Nanobody mutations at the surface of Shewanella ClpS

The binder covers two helical stretches and a few adjoining loop residues on ClpS, the ATP-dependent Clp protease adapter protein of Shewanella sp. All structures and binding outcomes here are computed rather than measured.

Target sequence: MGKTGNIEHVEERVESELMPPSMYKVILNNDDYTPMDFVIEVLQIFFRKNEQEATDIMLTIHHQGKGICGIFPYGIAETKVIQVNQFARQNQHPLLCSLEKA

Starting nanobody: EVQLVESGGGVVQPGGSLRLSCAASGFDSSDYVMSWVRQAPGKGPEWVSWITKNGRYTFYADSVKGRFTISRDNSKNTLYLQMNSLRPEDTALYYCATDVGADYEFDSSSQGTLVTVSS

Backbone model:
């Protein structure tokens, strides 16, 4: 939705033409079967979380049903979703990674 | 000095097997996800496989799944790739690396080990 204004209107028009793409949350969803250490590995490998950050997000997923792993432009977010799900399935875990608009 | 030294490459006929090794020195490789990357002539690098720090979880590219097995022996600071049912398209220079991820950029200071599969 556009804004109006004097000089800011001109700057807003130029900025909107150069604005970054919409951002997406990458989400891990809880399930009763995926081991907690696997979830921690996913967070470290694909989202560059350290051990404490990964543990905190894993506990959030466990207690709240889902957790945000990061926020990325659509193409990157979609790629991470695909990669995480492939990794989970190869290790025979039902862990579901999904995305939603931030 | 931090080093990764690959070995075990060679010339083999299609259907043959090779076992690659990657010896790490100057650091504890058990602190890292370890991976194998290959680069065929005239092509960009391809992530072949990776294995988690404790060895419990692995990943394989579709092109090698069922034929290649990654493993590690953290007590020897060493990573392995068992390659079975080799095909001509597996011909490449093989490198090990200490990281892999969606935003990973391949950067190897090692020589790699050459695998040539031809009749």
């Amino acid at each position: 939705m556009g804004k109006t204004g004097n000089i800011e209107h001109v700057e807003e028009r130029v900025e909107s033409e150069l604005m970054p793409p919409s951002m997406y949350k990458v989400i891990l969803n809880n399930d009763d079967y995926t081991p907690m250490d696997f979830v921690i590995e996913v967070l470290q490998i694909f989202f560059r979380k350290n051990e404490q950050e990964a543990t905190d997000i894993m506990l959030t997923i466990h207690h709240q049903g889902k957790g945000i792993c990061g926020i990325f432009p659509y193409g990157i977010a979609e790629t991470k979703v695909i990669q995480v799900n492939q990794f989970a399935r190869q290790n025979q875990h039902p862990l579901l990674c999904s995305l939603e608009k931030a | 000095e931090v080093q990764l030294v690959e070995s075990g490459g060679g010339v083999v006929q299609p259907g043959g097997s090779l076992r690659l090794s990657c010896a790490a020195s100057g650091f504890d490789s058990s602190d890292y996800v370890m991976s194998w990357v290959r680069q065929a002539p005239g092509k960009g690098p391809e992530w072949v496989s990776w294995i988690t720090k404790n060895g419990r979880y692995t990943f394989y590219a579709d092109s090698v799944k069922g034929r290649f097995t990654i493993s590690r022996d953290n007590s020897k600071n060493t990573l392995y790739l068992q390659m079975n049912s080799l095909r001509p398209e597996d011909t490449a220079l093989y490198y090990c690396a200490t990281d892999v991820g969606a935003d990973y950029e391949f950067d190897s200071s090692s020589q790699g080990t050459l695998v040539t599969v031809s009749s």

Numbering runs sequentially along each chain and follows no antibody scheme. One target helix presents Asp37, Phe38, Glu41, Ile45 and Phe46, and the other Gln83, Gln86, Phe87, Gln90 and Asn91. The target's Pro35, Arg48 and His93 lie in loops. Every mutation is in the binder, and each variant is made from, and compared with, the best design so far.

1. Is it true that phenylalanine in place of Trp50, with methionine in place of Phe59, would impair recognition of the target? No, predicted recognition improves, and both mutations are carried forward. These positions flank the second binding loop, CDR2. Trp50 lies against the target's Phe46, whereas the smaller Phe50 meets Ile45, Phe46 and Phe87, suggesting a better fit to this hydrophobic patch. Met59 keeps the old ring's contacts with target Gln86 and Phe87, but not Gln90. The binder's Asp103 loses its salt bridge to target Arg48. This variant cannot assign the gain to either mutation.

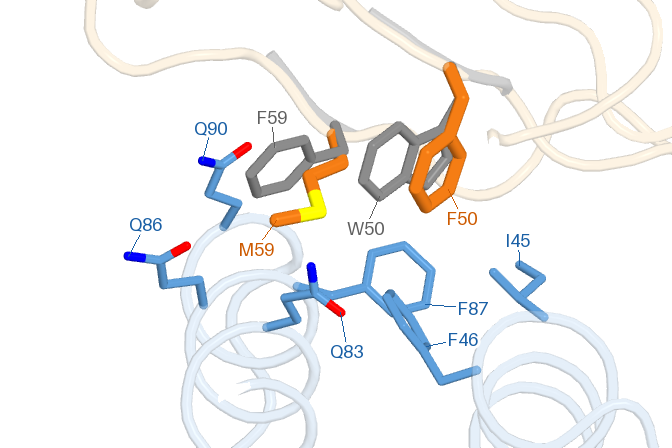
Phenylalanine in place of Trp50 and methionine in place of Phe59, with old side chains gray, new ones orange and target residues, including Ile45, Phe46 and Phe87, blue. Throughout, dashed lines are the polar contacts of just the one model drawn; the description keeps to bonds found in a majority of the models.

2. What happens to binding with glutamate in place of Thr58 and tyrosine in place of Asp99? It is predicted to weaken, so neither is kept. Position 58 retains its backbone hydrogen bond to target Asn91. Position 99, in CDR3, trades a salt bridge with target Arg48 for contact with Ile45. The lost charge pair is a plausible cause, though Glu58 may contribute.

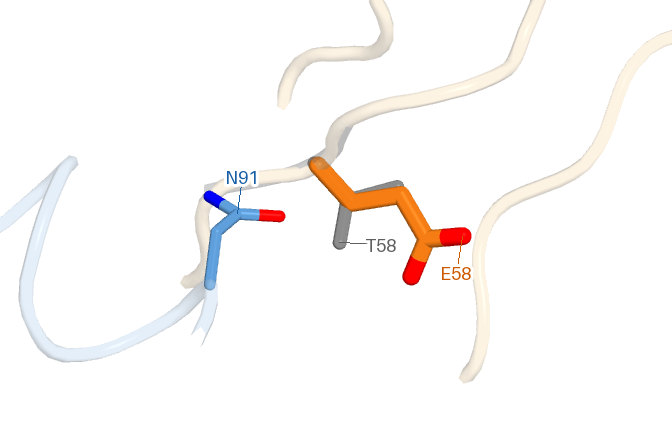
Glutamate in place of Thr58, beside target Asn91.

3. If the best design so far acquires tryptophan in place of Phe50 and asparagine in place of Tyr104, which way does binding move? Sharply downward in the prediction, and both are dropped. Trp50 touches the same target residues as Phe50, and the binder's Met59 now reaches target Gln90. In CDR3, Tyr104 only grazes target Gln83, while Asn104 has no lasting contact. These small changes do not explain so large a loss.

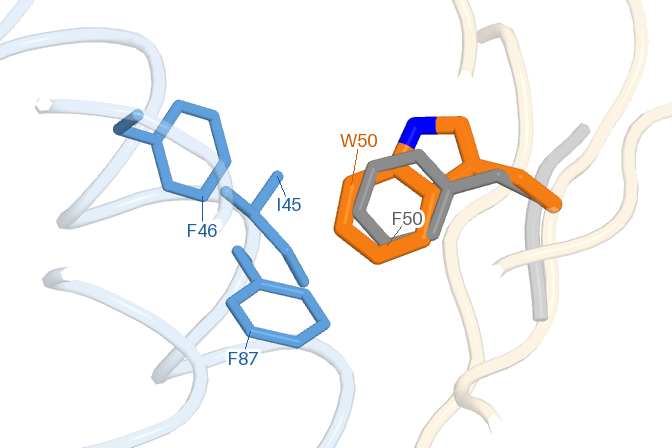
Tryptophan in place of Phe50, with target Ile45, Phe46 and Phe87.

4. Imagine a variant that differs only by tryptophan in place of Phe50. How does its affinity compare? Predicted affinity is lower, so Phe50 stays. Both rings meet target Ile45, Phe46 and Phe87, but with tryptophan the binder shifts and its Met59 picks up target Gln90. The larger ring probably fits less comfortably. The steeper fall in variant 3 suggests that Asn104 carries its own cost there.

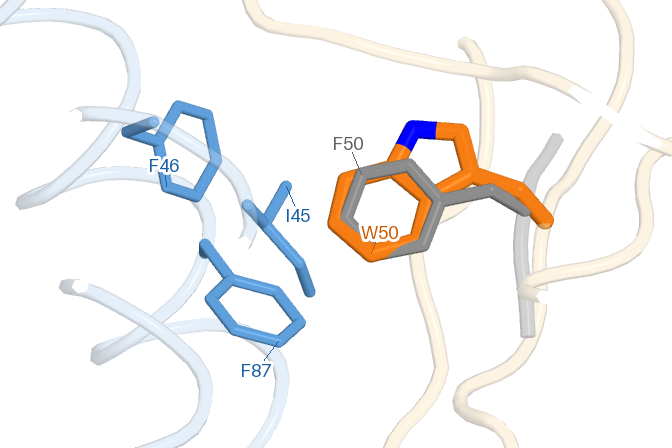
Tryptophan in place of Phe50, against target Ile45, Phe46 and Phe87.

5. How is binding affected by phenylalanine in place of Met59 and glycine in place of Ala102? Negatively, by prediction, and neither is adopted. Phe59 adds target Gln90 to the contacts with Gln86 and Phe87, while Gly102 in CDR3 loses alanine's faint touch on target Arg48. Either mutation could be responsible, and an added contact is no guarantee of a gain.

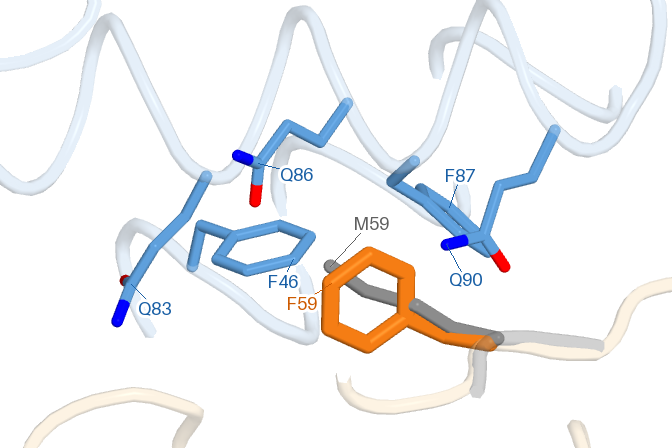
Phenylalanine in place of Met59, near target Gln86, Phe87 and Gln90.

6. Could serine in place of Met59 boost affinity? No, predicted binding falls steeply, and methionine is retained. Met59 rests on target Gln86 and Phe87, but with serine the binder cannot be placed reliably. A short polar side chain is probably unable to cover that aromatic surface.

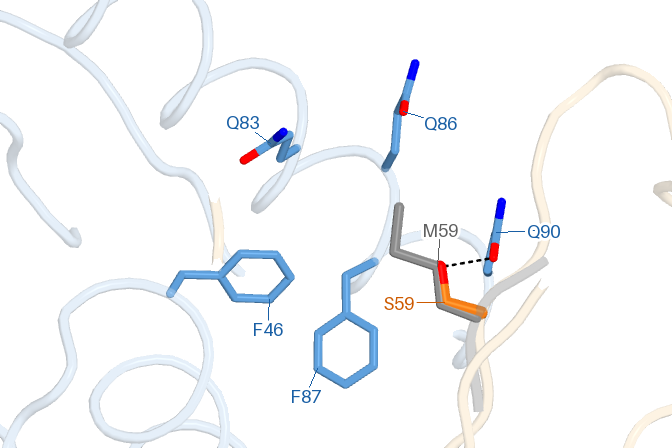
Serine in place of Met59, near target Phe46, Gln86 and Phe87.

7. Is it true that phenylalanine in place of Thr52 would impair recognition? Yes, predicted recognition suffers badly, so Thr52 stays. This CDR2 threonine sits against target Glu41, and the variant has no dependable binding position. There may be too little room for a ring.

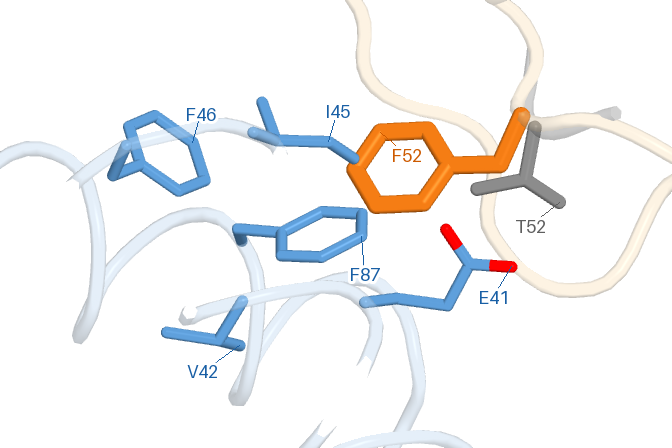
Phenylalanine in place of Thr52, laid onto the earlier design's pose near target Glu41, Val42 and Ile45.

8. What happens with serine in place of Lys53 and phenylalanine in place of Met59? Computed binding gets much weaker, and both are discarded. Lys53 in CDR2 brushes target Gln44, whereas serine finds no steady partner. Phe59 again adds target Gln90 to Gln86 and Phe87. Its presence here and in variant 5 casts suspicion on it, but neither isolates it, and the contacts leave the size of the loss unexplained.

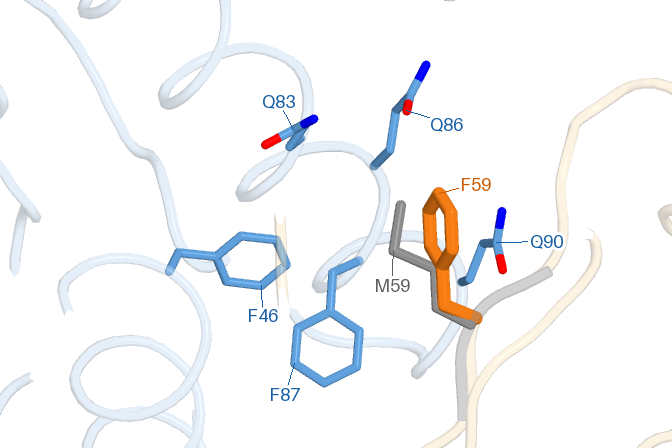
Phenylalanine in place of Met59, with target Gln86, Phe87 and Gln90.

9. Supposing the design acquires lysine in place of Arg56, where does binding go? Probably nowhere: the prediction is about level, and Arg56 remains. Either side chain at this CDR2 position forms a salt bridge with target Asp37, suggesting that the positive charge matters more than its exact shape.

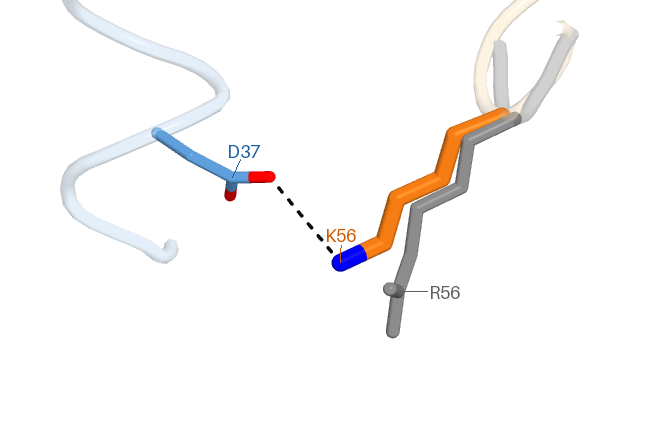
Lysine in place of Arg56 beside target Asp37, with the old binder laid onto the new pose.

10. Picture a variant with only glycine in place of Thr58. How does its affinity compare? It is predicted to be lower, so threonine is kept. The backbone hydrogen bond to target Asn91 survives, but the binder settles differently. Glycine's flexibility may loosen the strand that carries the neighbouring contact residues.

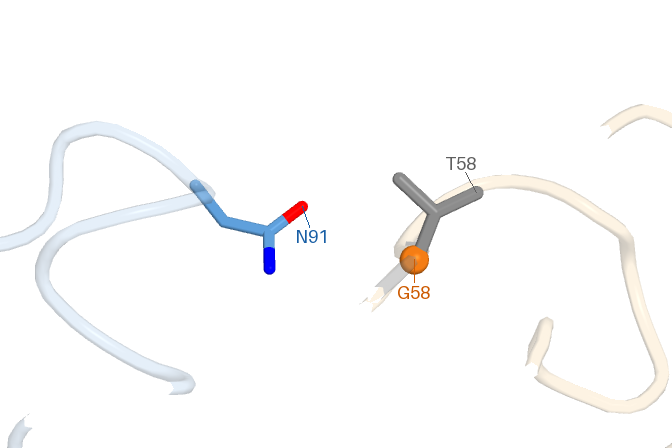
Glycine in place of Thr58, beside target Asn91.

11. How is binding affected by phenylalanine in place of Arg56? Very negatively in the prediction, and the mutation is dropped. The salt bridge to target Asp37 gives way to glancing contact with Asp37 and Asn91. The binder shifts, so that its Ala102 gains a backbone-to-backbone hydrogen bond with target Ile45 and contact with Phe46, and its Asp103 pairs with target Arg48. These additions apparently cannot make up for the missing charge.

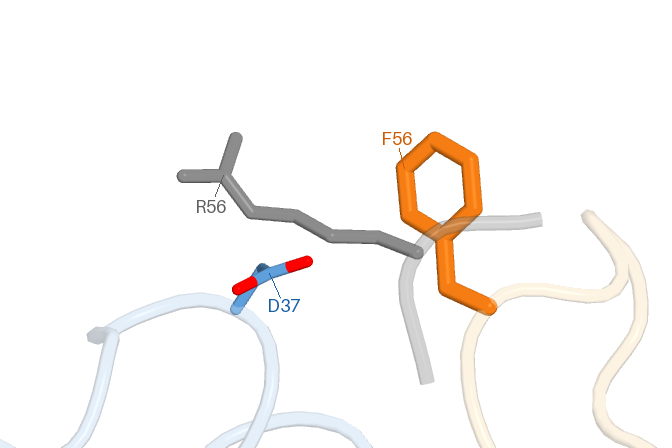
Phenylalanine in place of Arg56, beside target Asp37.

12. Could leucine in place of Tyr57, with threonine in place of Tyr104, strengthen binding? No, it is expected to weaken greatly, and neither is kept. Tyr57 in CDR2 hydrogen-bonds to target Asp37 and lies against Asp37, Phe38, Glu41, Phe87, Asn91 and His93, while Tyr104 only skims target Gln83. The variant has no convincing placement. Losing a ring that spans both helices is a likely cause, although position 104 may matter too.

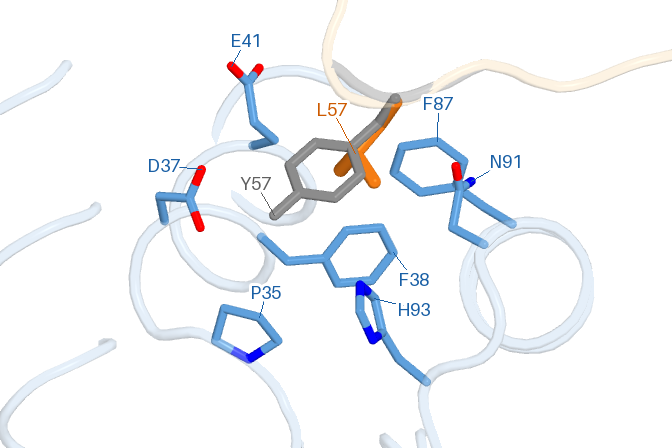
Leucine in place of Tyr57, laid onto the earlier design's pose among target Asp37, Phe38, Phe87 and Asn91.

13. Is it true that tryptophan in place of Ala102 would impair recognition? No, predicted recognition improves, and this becomes the best design so far. Alanine scarcely reaches target Arg48, whereas tryptophan lies against Phe46 and Gln83. The broad ring seems to let CDR3 cover more of the hydrophobic patch and its rim.

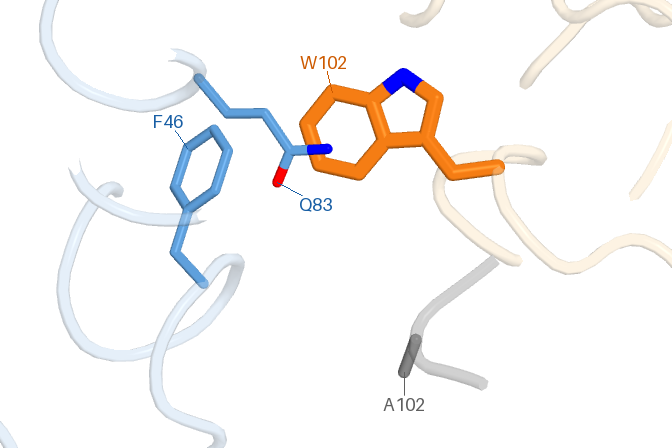
Tryptophan in place of Ala102 near target Phe46 and Gln83, with the old binder laid onto the new pose.

14. What happens with tyrosine in place of Phe50 and leucine in place of Thr58? Predicted binding gets far weaker, so both are set aside. Phe50 contacts target Ile45, Phe46 and Phe87, and the Thr58 backbone bonds to target Asn91, but the variant's placement is too uncertain to assign contacts. Burying a hydroxyl among nonpolar groups could be costly, though Leu58 may share the blame.

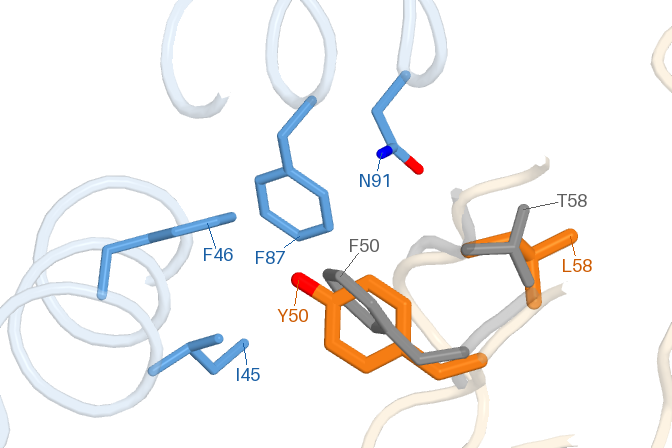
Tyrosine in place of Phe50 and leucine in place of Thr58, with target Ile45, Phe46, Phe87 and Asn91.

15. If the design acquires serine in place of Arg56 and glutamate in place of Asp99, which way does binding move? Far downward, by prediction, and neither is carried forward. Arg56 and Asp99 form salt bridges with target Asp37 and Arg48 respectively, and no reliable complex emerges once they change. Serine removes one charge and glutamate lengthens the reach of the other, so both pairings may suffer.

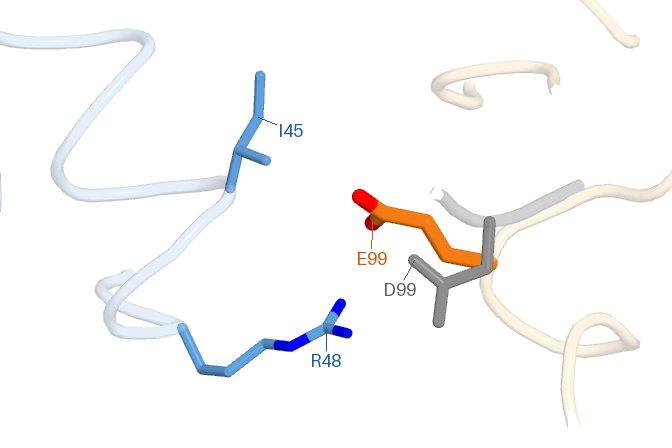
Glutamate in place of Asp99, laid onto the earlier design's pose near target Ile45 and Arg48.

16. Imagine a variant whose only difference is phenylalanine in place of Tyr57. How does its affinity compare? Modelled affinity is lower, and Tyr57 stays. The ring still meets target Asp37, Phe38, Glu41, Phe87 and Asn91, but the hydrogen bond to Asp37 disappears. This points to a contribution from the hydroxyl itself.

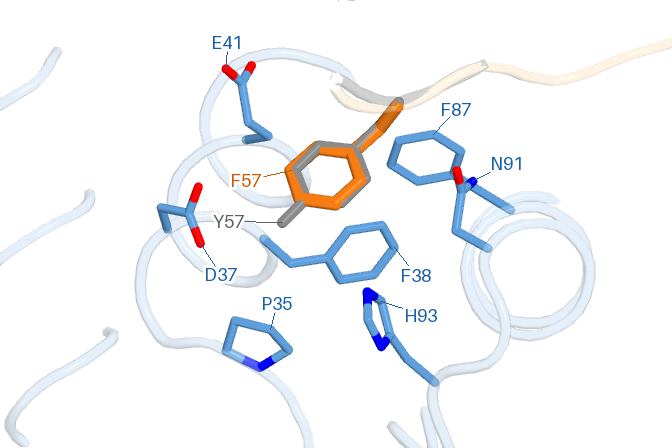
Phenylalanine in place of Tyr57, among target Asp37, Phe38, Glu41, Phe87 and Asn91.

17. How is binding affected by asparagine in place of Met59? The predicted effect is strongly negative, so methionine remains. Met59 by now contacts target Gln83, Gln86 and Phe87, while asparagine keeps only Phe87 and adds a hydrogen bond to Gln90. The binder moves, its Tyr57 gaining target His93 and its Trp102 losing Gln83. As with serine, a shorter polar group seems a poor substitute for methionine's nonpolar reach.

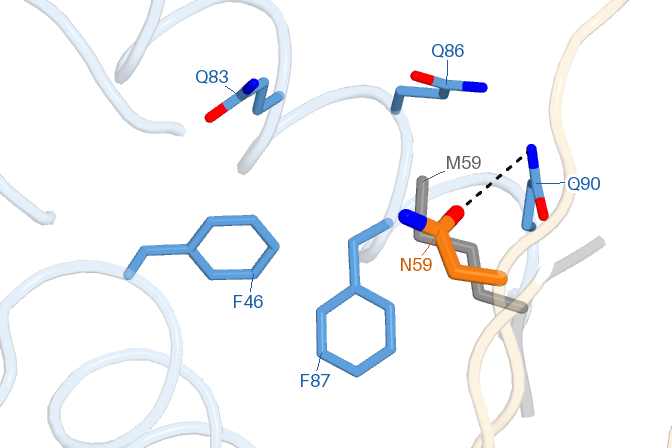
Asparagine in place of Met59, near target Gln83, Gln86, Phe87 and Gln90.

18. Could aspartate in place of Phe50 boost affinity? No, predicted binding drops drastically, and Phe50 is retained. With the ring gone from target Ile45, Phe46 and Phe87, the binder finds no well-defined position. A charge facing this patch would probably have to shed water without gaining a partner.

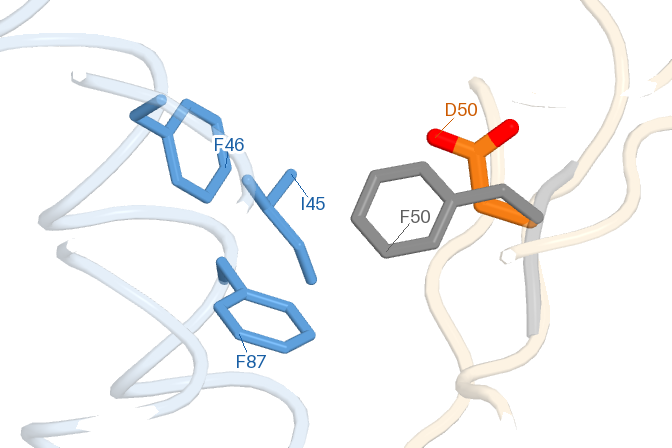
Aspartate in place of Phe50, laid onto the earlier design's pose by target Ile45, Phe46 and Phe87.

The best design overall is variant 13, with phenylalanine in place of Trp50, methionine in place of Phe59 and tryptophan in place of Ala102. It is predicted to bind far better than the starting nanobody, and its interface is modelled with confidence.

Final sequence: EVQLVESGGGVVQPGGSLRLSCAASGFDSSDYVMSWVRQAPGKGPEWVSFITKNGRYTMYADSVKGRFTISRDNSKNTLYLQMNSLRPEDTALYYCATDVGWDYEFDSSSQGTLVTVSS

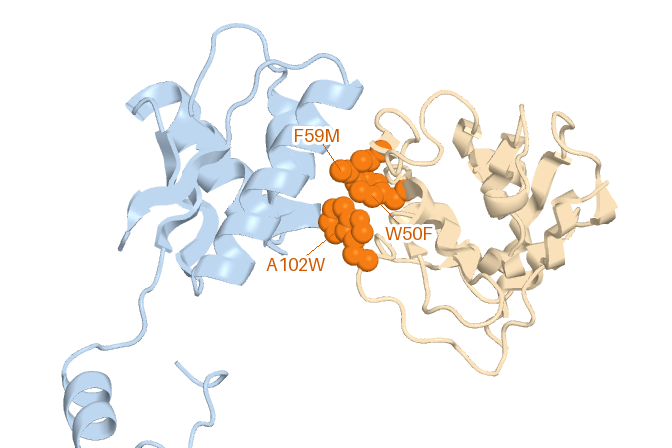
The final complex, with the target pale blue, the binder pale orange and the side chains that differ from the start as orange spheres.

The predictions favor nonpolar cover for the target's Ile45, Phe46 and Phe87: phenylalanine at binder position 50, flexible methionine at 59 and a broad tryptophan at 102. Beside this patch, they favor tyrosine at 57, spanning both helices and hydrogen-bonding to target Asp37, and arginine or lysine at 56 to pair with the same acid. The binder's Asp99 pairs with target Arg48, though its value is never tested alone. Further support comes from the binder's Val33 on target Ile45, Thr52 on Glu41, Lys65 on Gln90, and backbone hydrogen bonds from Thr58 to Asn91 and Tyr60 to Gln90.

In the binder, the predictions argue against tryptophan or a negative charge at 50, a bulky ring at 52, loss of the charge at 56 or the hydroxyl at 57, glycine at 58 and short polar side chains at 59.